Biochemist: The target is a DUF3224 domain-containing protein from Nitrospirota.

Target sequence: MRFRRSIVPTVFLLVMSMGLFYEAEAKTVAAGHATVSWKGQGVIDDLGDGYRAFSGTITGTLLVKHLPEGSAPAQIHAGKIDCQAVFRISETNEERHTALCIVRAHEGKDLAYGEMRCAGKKHECKGEFTWVWGRGGFKGITGTTPYVGGIFIEDQKEGRIYGSAHWPEMTYSLP

Starting antibody Fv: VH: EVQLVESGGGLVQPGGSLRLSCAASGFTVSNYQMHWVRQAPGKGLEWVGLIWPKYDFTIYDPKFQDRATISADNSKNTAYLQMNSLRAEDTAVYYCARLTEDFTLYWGQGTLVTVSS VL: DIQMTQSPSSLSASVGDRVTITCRASRDIDGDVNWYQQKPGKAPKVLIYYADSLEEGVPSRFSGSGSGTDYTLTISSLQPEDFATYYCLQNYLSLWTFGQGTKVEIK

The two are predicted to dock like this:
């Protein structure tokens, strides 16, 4: 059955000891501040009461500005992000955004899948990007990254939106 | 207009393998997550996994991880589920489904797999 | 892995009754719940997405509600064609999971 093991990421961190050994240790990568600039294409429905819903695709670019000196080198410098998204948008009430995203880096060789969820006021949707699966250099990726994003409707009839997202400290764990 | 047609079900002996097909029309399979869900006779729905073919990206429920492979052939607009090491409890109707733009599932009609000696 | 606990497992009700079905998630899933109807011998069909949004073409007697961990599907006035099994599905994180289902029988 189970023994209790106490490892936390950085922690001891545990405890080097004992048990210790058999399990591959996750390595946290702190890549610095990341910014995403993106465009979306889909359908925008008017839900009434000041709400609209976007359903569609998002394509954008991700740029990582690494932490100052002394930090481990970042794994991602620039990447492409492609998402399928549902955004509830409001001028006066709380918004909710959900996106299922592929992040590609290293000229397309490394790919990760993550899921973004946030809530908040227009232009300040706060939440997390959860790293779920990866390939290549991202194999075994896990973890979460804090997220803040904003969305603007460019053309409601044609279903075009755009926006930006900020990952104040882009982090994830690799085996 | 959108259609999903599963095929490849049938009778299989325990320990055997099966490859199910999900032929799609009315949309391009490569652009969408394609999900597999099964339902044993008289039982509830059980998620098996997904593929997003454009990115060759797959996720499986852990109980199927060692025995299932989800794939797609974009030239045939078809997704596949391969199941190996079949057991009697794998007897089920297997559905494919497309993830819609509203994050719902649009389902095919299913194909029955019966695992029996 | 997010568990969805659905109740009741079955119920009997008369035409015109108000029926409620609940799902409880093992963690906060922020409204990422869909509700599906499955009639015997047929594939499931979506009724409600994002906890409370009615799918196009679904009668207005169906509604969804809830937040956090607790979600409800309501049929305000049960009709003969509503005999079916109903499922919730969490789509908050991958490794999607269904509730166990609720069979609704009409007296």
């Amino acid at each position: 059955m189970r023994f209790r093991r106490s490892i936390v990421p950085t922690v001891f961190l545990l405890v080097m000891s004992m048990g210790l050994f058999y399990e591959a240790e996750a390595k946290t990568v702190a890549a610095g501040h990341a910014t995403v600039s993106w465009k979306g294409q889909g359908v925008i429905d008017d839900l009434g009461d000041g709400y609209r819903a976007f359903s569609g695709t998002i394509t954008g670019t991700l740029l990582v500005k690494h932490l100052p000196e002394g930090s481990a080198p970042a794994q991602i410098h620039a990447g492409k992000i492609d998402c399928q998204a549902v955004f509830r948008i409001s001028e006066t009430n709380e918004e909710r955004h959900t996106a299922l995203c592929i992040v590609r880096a290293h000229e397309g060789k490394d790919l990760a899948y993550g899921e973004m969820r946030c809530a908040g006021k227009k232009h300040e949707c706060k939440g997390e990007f959860t790293w779920v699966w990866g390939r290549g250099g991202f194999k075994g990726i896990t973890g979460t990254t804090p997220y803040v994003g904003g969305i603007f409707i460019e053309d409601q009839k044609e279903g075009r939106i755009y926006g930006s997202a900020h990952w104040p400290e882009m982090t994830y764990s690799l085996p | 207009e959108v259609q999903l047609v599963e095929s490849g079900g049938g009778l299989v002996q325990p320990g055997g393998s099966l490859r199910l097909s999900c032929a799609a029309s009315g949309f391009t399979v490569s652009n969408y997550q394609m999900h597999w869900v099964r339902q044993a006779p008289g039982k509830g729905l059980e998620w098996v996994g997904l593929i997003w073919p454009k990115y060759d990206f797959t996720i499986y429920d852990p109980k199927f991880q060692d025995r299932a492979t989800i794939s797609a052939d974009n030239s045939k607009n078809t997704a596949y589920l391969q199941m190996n090491s079949l057991r009697a409890e794998d007897t089920a109707v297997y559905y494919c489904a497309r993830l819609t733009e509203d994050f719902t599932l649009y389902w095919g009609q299913g194909t029955l797999v019966t695992v029996s000696s | 892995d997010i568990q969805m606990t659905q109740s009741p497992s079955s119920l009997s009700a008369s035409v015109g009754d108000r029926v409620t079905i609940t799902c409880r998630a093992s963690r906060d899933i922020d409204g990422d719940v869909n509700w599906y109807q499955q009639k015997p011998g047929k594939a499931p069909k979506v009724l409600i997405y994002y906890a409370d949004s009615l799918e196009e073409g679904v009668p207005s007697r169906f509604s969804g509600s809830g937040s956090g961990t607790d979600y409800t599907l309501t049929i305000s006035s049960l009709q003969p064609e509503d005999f079916a099994t109903y499922y919730c599905l969490q789509n908050y994180l991958s490794l999607w999971t269904f509730g166990q289902g609720t069979k609704v029988e009409i007296k």

Structural biologist: The structures are computed, and every statement about binding rests on a prediction of the interface, not a measurement.

Biochemist: Numbering each chain sequentially, what does heavy-chain Y55F in CDR-H2 do?

Structural biologist: Affinity is expected to stay about the same, so the starting design stands. Phenylalanine loses the tyrosine's hydrogen bond to target Asp82, along with the contact with Leu111 and a backbone hydrogen bond to Arg135. The ring still lies against Asp82, Ile102 and Arg104, which suggests that the hydroxyl is dispensable.

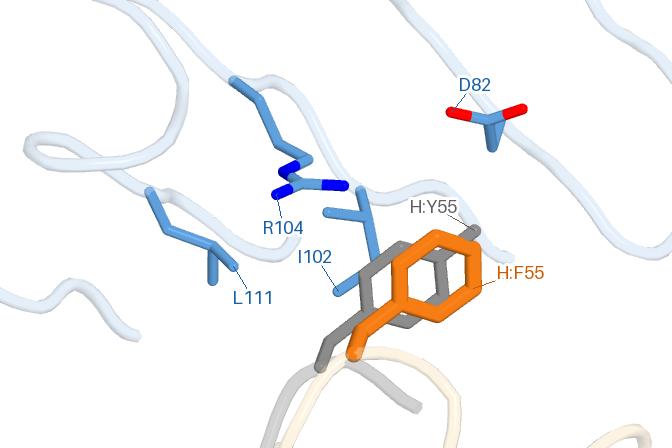
Heavy-chain Y55F, with the old side chain in gray, the new one in orange, and target Asp82, Ile102, Arg104 and Leu111 in blue. Here and below, any dashes link polar atoms that lie close in one sampled model; only those that persist from model to model count as bonds in the text.

Biochemist: What about heavy-chain T58L, in the same loop?

Structural biologist: That substitution is expected to reduce affinity sharply. Thr58 makes a backbone hydrogen bond to target Trp133, whereas leucine only grazes that residue. The binder shifts, separating heavy-chain Tyr55 from target Arg104 and heavy-chain Ile59 from target Tyr113. Threonine may help hold the backbone in a shape that fits the target's strand.

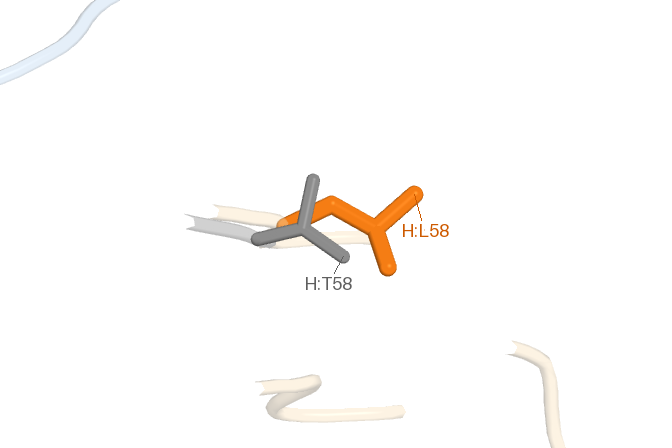
Heavy-chain T58L, with no target residue near enough to be drawn.

Biochemist: How does heavy-chain F103Y fare in CDR-H3?

Structural biologist: A large reduction in affinity is expected. Phe103 rests on target Gln84, Ala85, Val86, Thr98 and Leu100. Tyrosine keeps most of that packing and adds hydrogen bonds to the backbone of Gln84, Thr98 and Leu100, so the contacts alone don't explain the loss. Perhaps a longer, more polar side chain is costly to bury here.

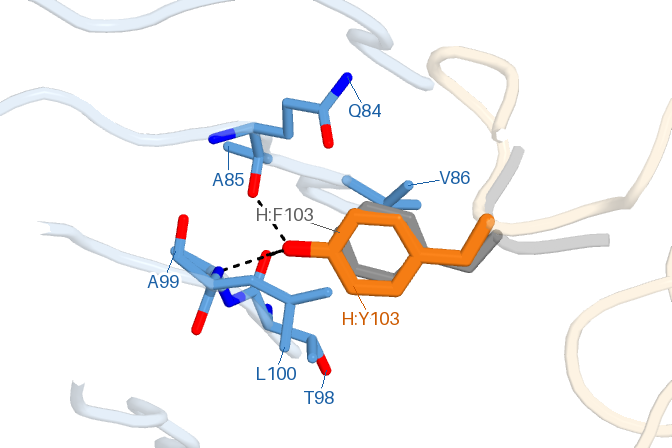
Heavy-chain F103Y beside target Gln84, Ala85, Val86, Thr98 and Leu100.

Biochemist: And heavy-chain F57Y, in CDR-H2?

Structural biologist: It is expected to reduce affinity greatly. Phe57 sits against target Ile102, Tyr113 and Trp133, a largely hydrophobic patch. The mutant cannot be placed reliably on the target, so its contacts are unknown, but the patch may have neither room nor a partner for the hydroxyl.

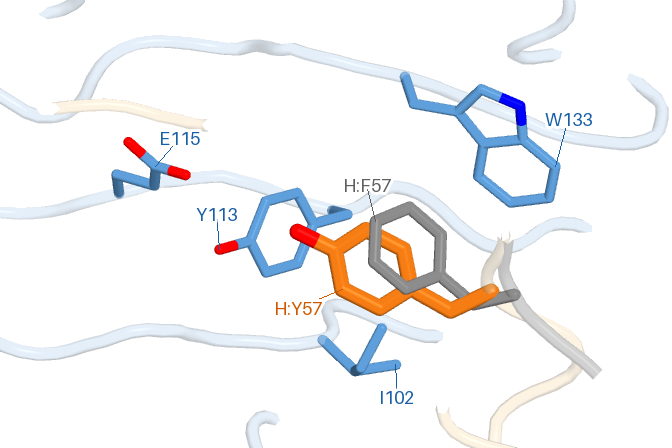
Heavy-chain F57Y laid onto the earlier design's pose, with target Ile102, Tyr113, Glu115 and Trp133.

Biochemist: What happens with heavy-chain Q33W in CDR-H1?

Structural biologist: Here too, affinity is expected to fall steeply. Gln33 only brushes target Leu100 and Tyr113, and with tryptophan the binding arrangement becomes uncertain. A light contact need not mean spare room, and the bulky indole probably crowds the interface.

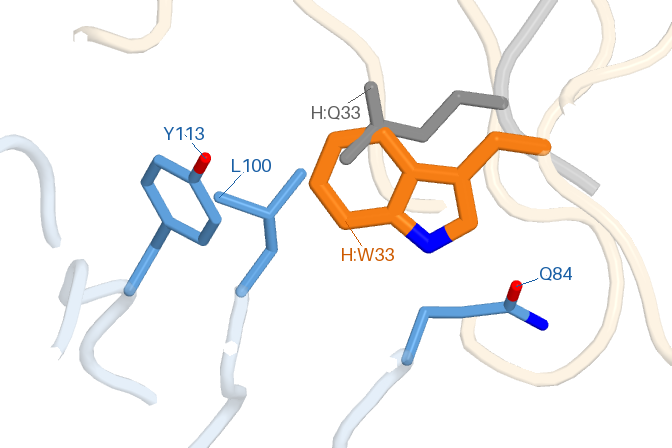
Heavy-chain Q33W near target Gln84, Leu100 and Tyr113.

Biochemist: What does light-chain G31S do in CDR-L1?

Structural biologist: Little change in affinity is expected, and it isn't carried forward. Gly31 makes only glancing contact with target Arg96, and serine has no consistent partner. Heavy-chain Trp52 also loses its packing against target Tyr113, apparently at little cost.

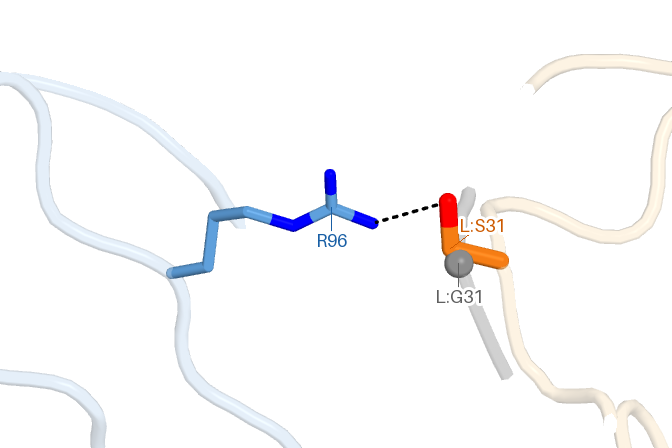
Light-chain G31S near target Arg96.

Biochemist: How about light-chain N91P in CDR-L3?

Structural biologist: This mutant is expected to have much lower affinity. The backbone of Asn91 hydrogen-bonds to target Arg117, and the proline version has no dependable placement on the target. Proline restricts backbone geometry, so it may distort the loop that presents this bond.

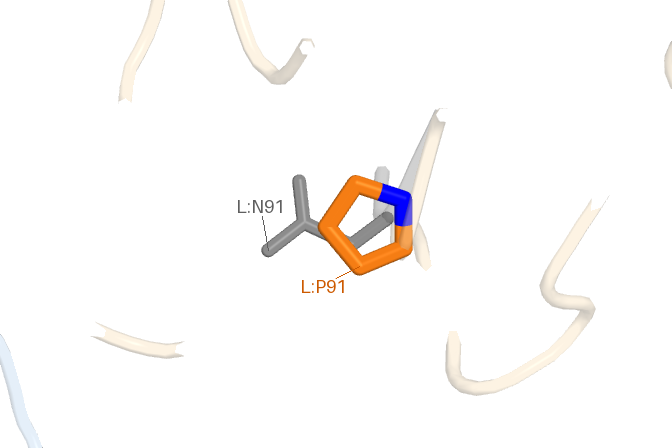
Light-chain N91P laid onto the earlier design's pose, with no target residue close enough to show.

Biochemist: What comes of heavy-chain L99Y in CDR-H3?

Structural biologist: The substitution is expected to reduce affinity substantially. Leu99 lies just within reach of target Gln84 and Leu100. Tyrosine presses against Leu100, but the binder moves, and heavy-chain Tyr55 and Ile59 lose their packing against target Arg104 and Tyr113, respectively. The larger side chain seems to gain a local contact at the expense of the wider fit.

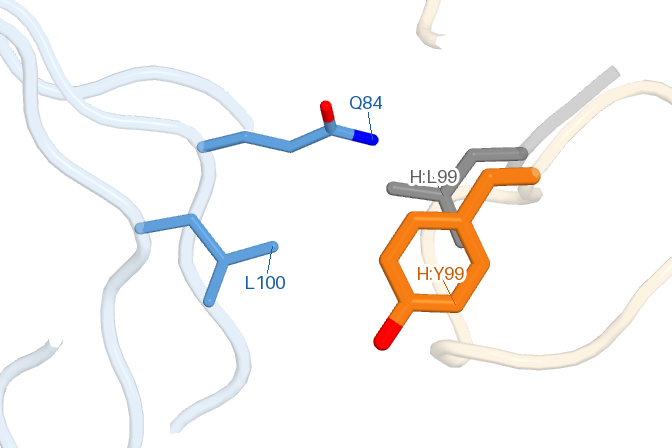
Heavy-chain L99Y beside target Gln84 and Leu100.

Biochemist: And heavy-chain F103L?

Structural biologist: Leucine is expected to enhance affinity, making this the best design so far. It keeps the phenylalanine's contacts with target Gln84, Val86 and Leu100 but gives up Ala85 and Thr98. The light chain gains: Asp32 hydrogen-bonds to target Thr98, Tyr50 packs against that same threonine, and Asp52 forms a salt bridge with target Arg96. A smaller hydrophobic residue apparently lets the light chain settle closer, which also fits the result with tyrosine.

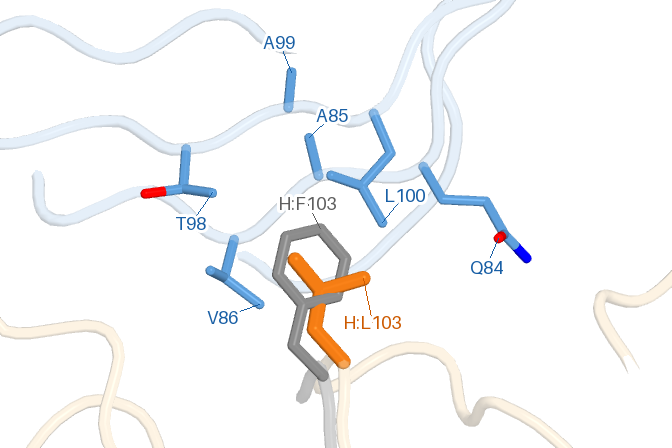
Heavy-chain F103L among target Gln84, Ala85, Val86, Thr98 and Leu100.

Biochemist: With that leucine in place, what does light-chain Y92D do in CDR-L3?

Structural biologist: It is expected to reduce affinity considerably. Tyr92 lies against target Arg117 and hydrogen-bonds to it through the backbone. Aspartate forms a salt bridge instead, but also brings a negative charge close to target Glu115. Light-chain Tyr50 loses contacts with target Val86, Arg88 and Arg96 as well. Repulsion and lost packing probably outweigh the new charge pair.

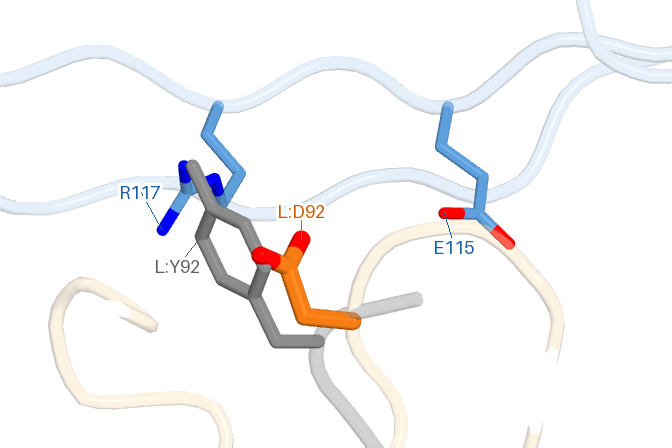
Light-chain Y92D beside target Glu115 and Arg117.

Biochemist: What about light-chain Y50G in CDR-L2?

Structural biologist: Expected affinity is far below that of the best design so far. Tyr50 covers target Val86, Arg88, Arg96 and Thr98, with a hydrogen bond to Thr98 and a backbone one to Arg96. Glycine holds none of these, and light-chain Asp32 also loses its hydrogen bond to target Thr98. The ring appears to support this whole side of the interface.

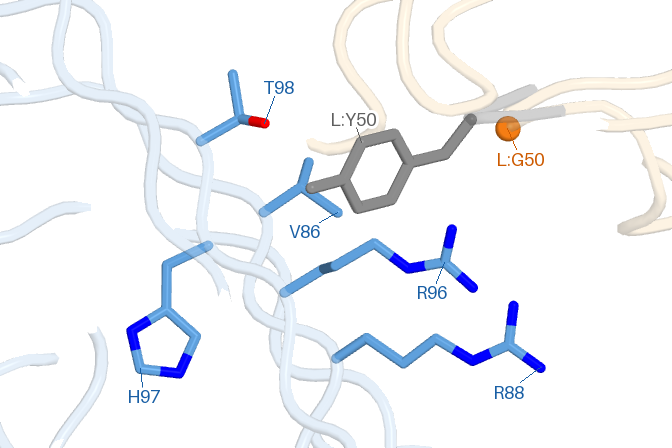
Light-chain Y50G with target Val86, Arg88, Arg96 and Thr98.

Biochemist: And light-chain Y50F?

Structural biologist: That is expected to enhance affinity, and it joins heavy-chain F103L in the best design so far. Phenylalanine loses the hydrogen bond to target Thr98 and the packing against Arg88, but still covers Val86, Arg96 and Thr98 and keeps the backbone bond to Arg96. Light-chain Asp52 gains a salt bridge with target Arg88, and light-chain Leu93 engages target Glu115. Taken with the glycine result, this suggests that the ring matters and the hydroxyl is better omitted.

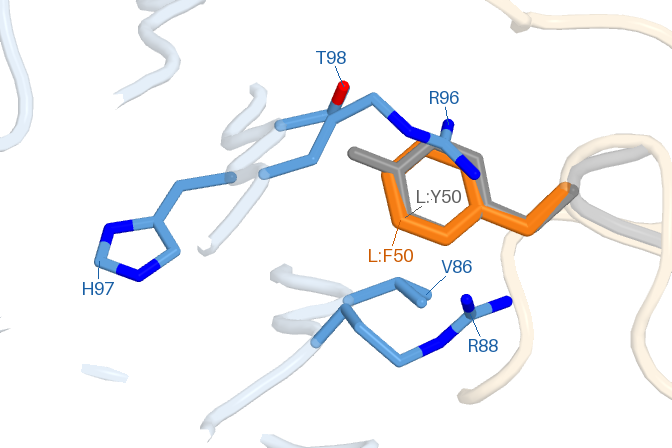
Light-chain Y50F against target Val86, Arg88, Arg96 and Thr98.

Biochemist: How does heavy-chain D102N do in CDR-H3?

Structural biologist: Affinity is expected to be essentially unchanged, so Asp102 stays. Both aspartate and asparagine hydrogen-bond to target Ser55. A serine hydroxyl can pair with either, so the charge seems unnecessary.

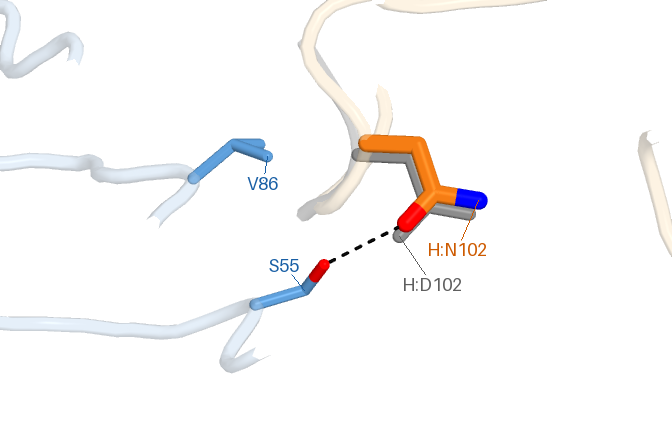
Heavy-chain D102N near target Ser55 and Val86.

Biochemist: What if heavy-chain L103F restores the original residue in this background?

Structural biologist: The reversal is expected to reduce affinity by a wide margin. Phenylalanine adds target Ala85 and Thr98 to the leucine's contacts, while light-chain Asp32 and Phe50 both lose their hold on Thr98. This supports the idea that an aromatic ring here competes with the light chain for that threonine.

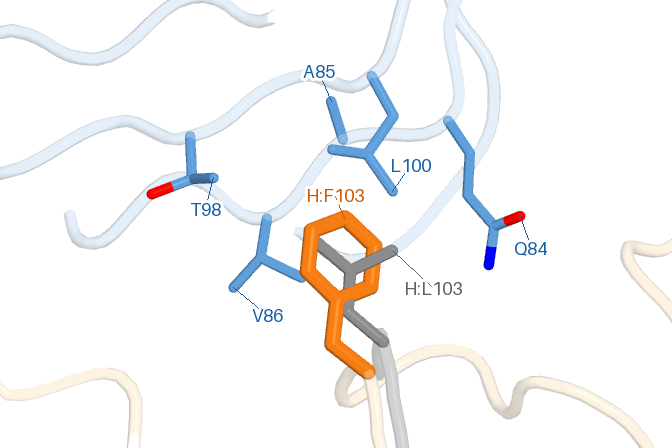
Heavy-chain L103F among target Gln84, Ala85, Val86, Thr98 and Leu100.

Biochemist: What does light-chain D52N do in CDR-L2?

Structural biologist: No appreciable change in affinity is expected, and the aspartate is retained. Its salt bridge with target Arg88 becomes a hydrogen bond from asparagine. A neutral polar partner seems to serve about as well.

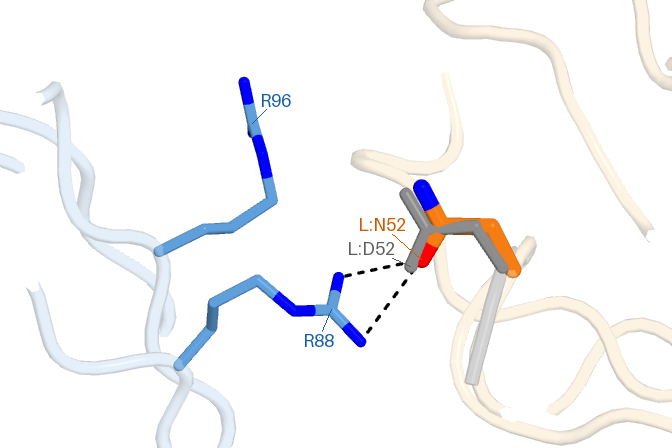
Light-chain D52N near target Arg88 and Arg96.

Biochemist: How about light-chain Y92P?

Structural biologist: Proline is expected to reduce affinity severely. It trades the tyrosine's packing against target Arg117 for contact with Leu100. The heavy chain gains some packing, but light-chain Asn91 loses its backbone bond to target Arg117, and light-chain Leu93 leaves target Thr130. Both proline and aspartate remove the ring that lies along the arginine, so that contact probably matters, though proline may also reshape the loop.

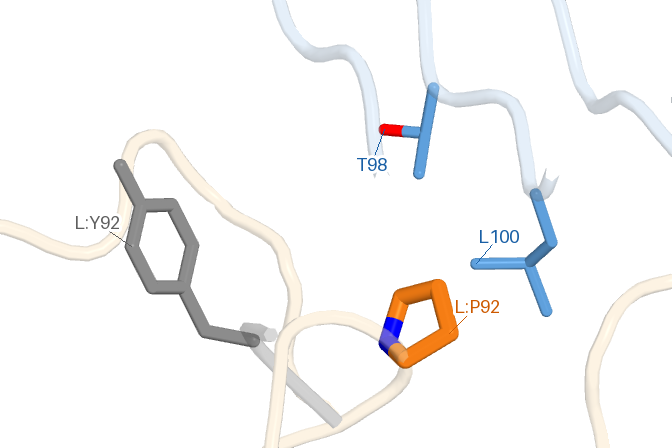
Light-chain Y92P with target Thr98 and Leu100, the old binder laid onto the new pose.

Biochemist: And heavy-chain F57M?

Structural biologist: Methionine is expected to enhance affinity, so it is carried forward. Like the phenylalanine, it rests on target Tyr113 and Trp133. Heavy-chain Gln33 now hydrogen-bonds to target Tyr113, heavy-chain Ile59 packs against that ring, and heavy-chain Leu103 reaches target Thr98, although light-chain Leu93 and Ser94 lose some contacts. A flexible nonpolar side chain may let its neighbors fit better, where the larger, rigid tyrosine would hinder them.

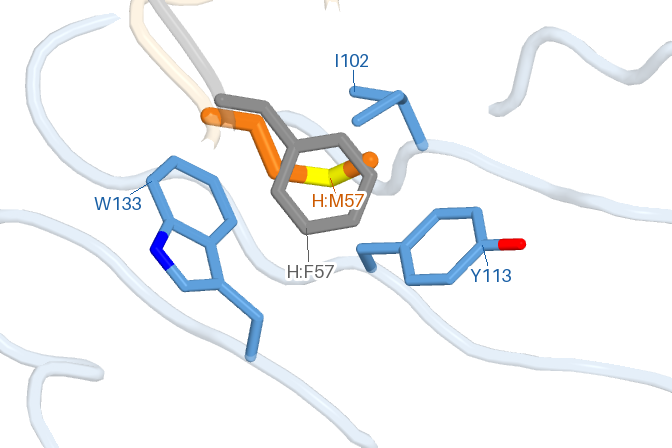
Heavy-chain F57M beside target Ile102, Tyr113 and Trp133.

Biochemist: Which design comes out best overall?

Structural biologist: The one combining heavy-chain F57M and F103L with light-chain Y50F. Its interface is confidently modelled, and its affinity is expected to be far higher than that of the starting design.

Final antibody Fv: VH: EVQLVESGGGLVQPGGSLRLSCAASGFTVSNYQMHWVRQAPGKGLEWVGLIWPKYDMTIYDPKFQDRATISADNSKNTAYLQMNSLRAEDTAVYYCARLTEDLTLYWGQGTLVTVSS VL: DIQMTQSPSSLSASVGDRVTITCRASRDIDGDVNWYQQKPGKAPKVLIYFADSLEEGVPSRFSGSGSGTDYTLTISSLQPEDFATYYCLQNYLSLWTFGQGTKVEIK

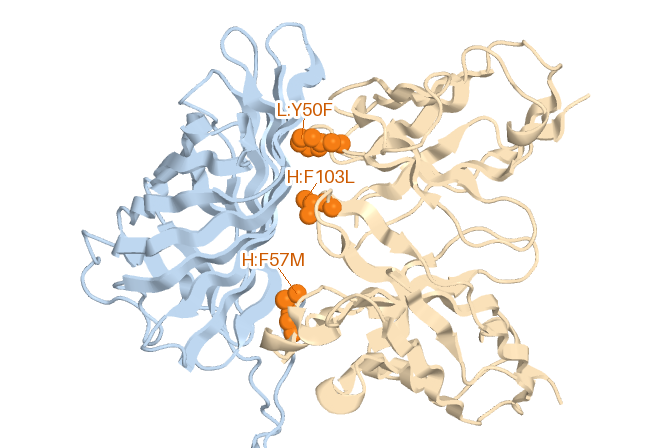
The whole final complex, with the target in pale blue, the binder in pale orange, and heavy-chain Met57 and Leu103 and light-chain Phe50 as orange spheres.

Biochemist: So what does this target want from a binder?

Structural biologist: The predictions favor closely fitted hydrophobic side chains across its strands. That means leucine at heavy-chain 103 against target Gln84, Val86, Thr98 and Leu100, methionine at heavy-chain 57 against target Tyr113 and Trp133, and phenylalanine at light-chain 50 over target Val86, Arg96 and Thr98. They also favor keeping heavy-chain Thr58, and light-chain Asn91 and Tyr92 beside target Arg117. Light-chain Asp32 pairs with that arginine too, though no mutant tests it.

There is more latitude at heavy-chain 55, where either tyrosine or phenylalanine serves, and at heavy-chain 102 and light-chain 52, which accept aspartate or asparagine. The predictions argue against bulky aromatics at heavy-chain 33, 99 and 103, tyrosine at heavy-chain 57, removing the ring at light-chain 50, proline at light-chain 91 or 92, and a negative charge at light-chain 92, close to target Glu115.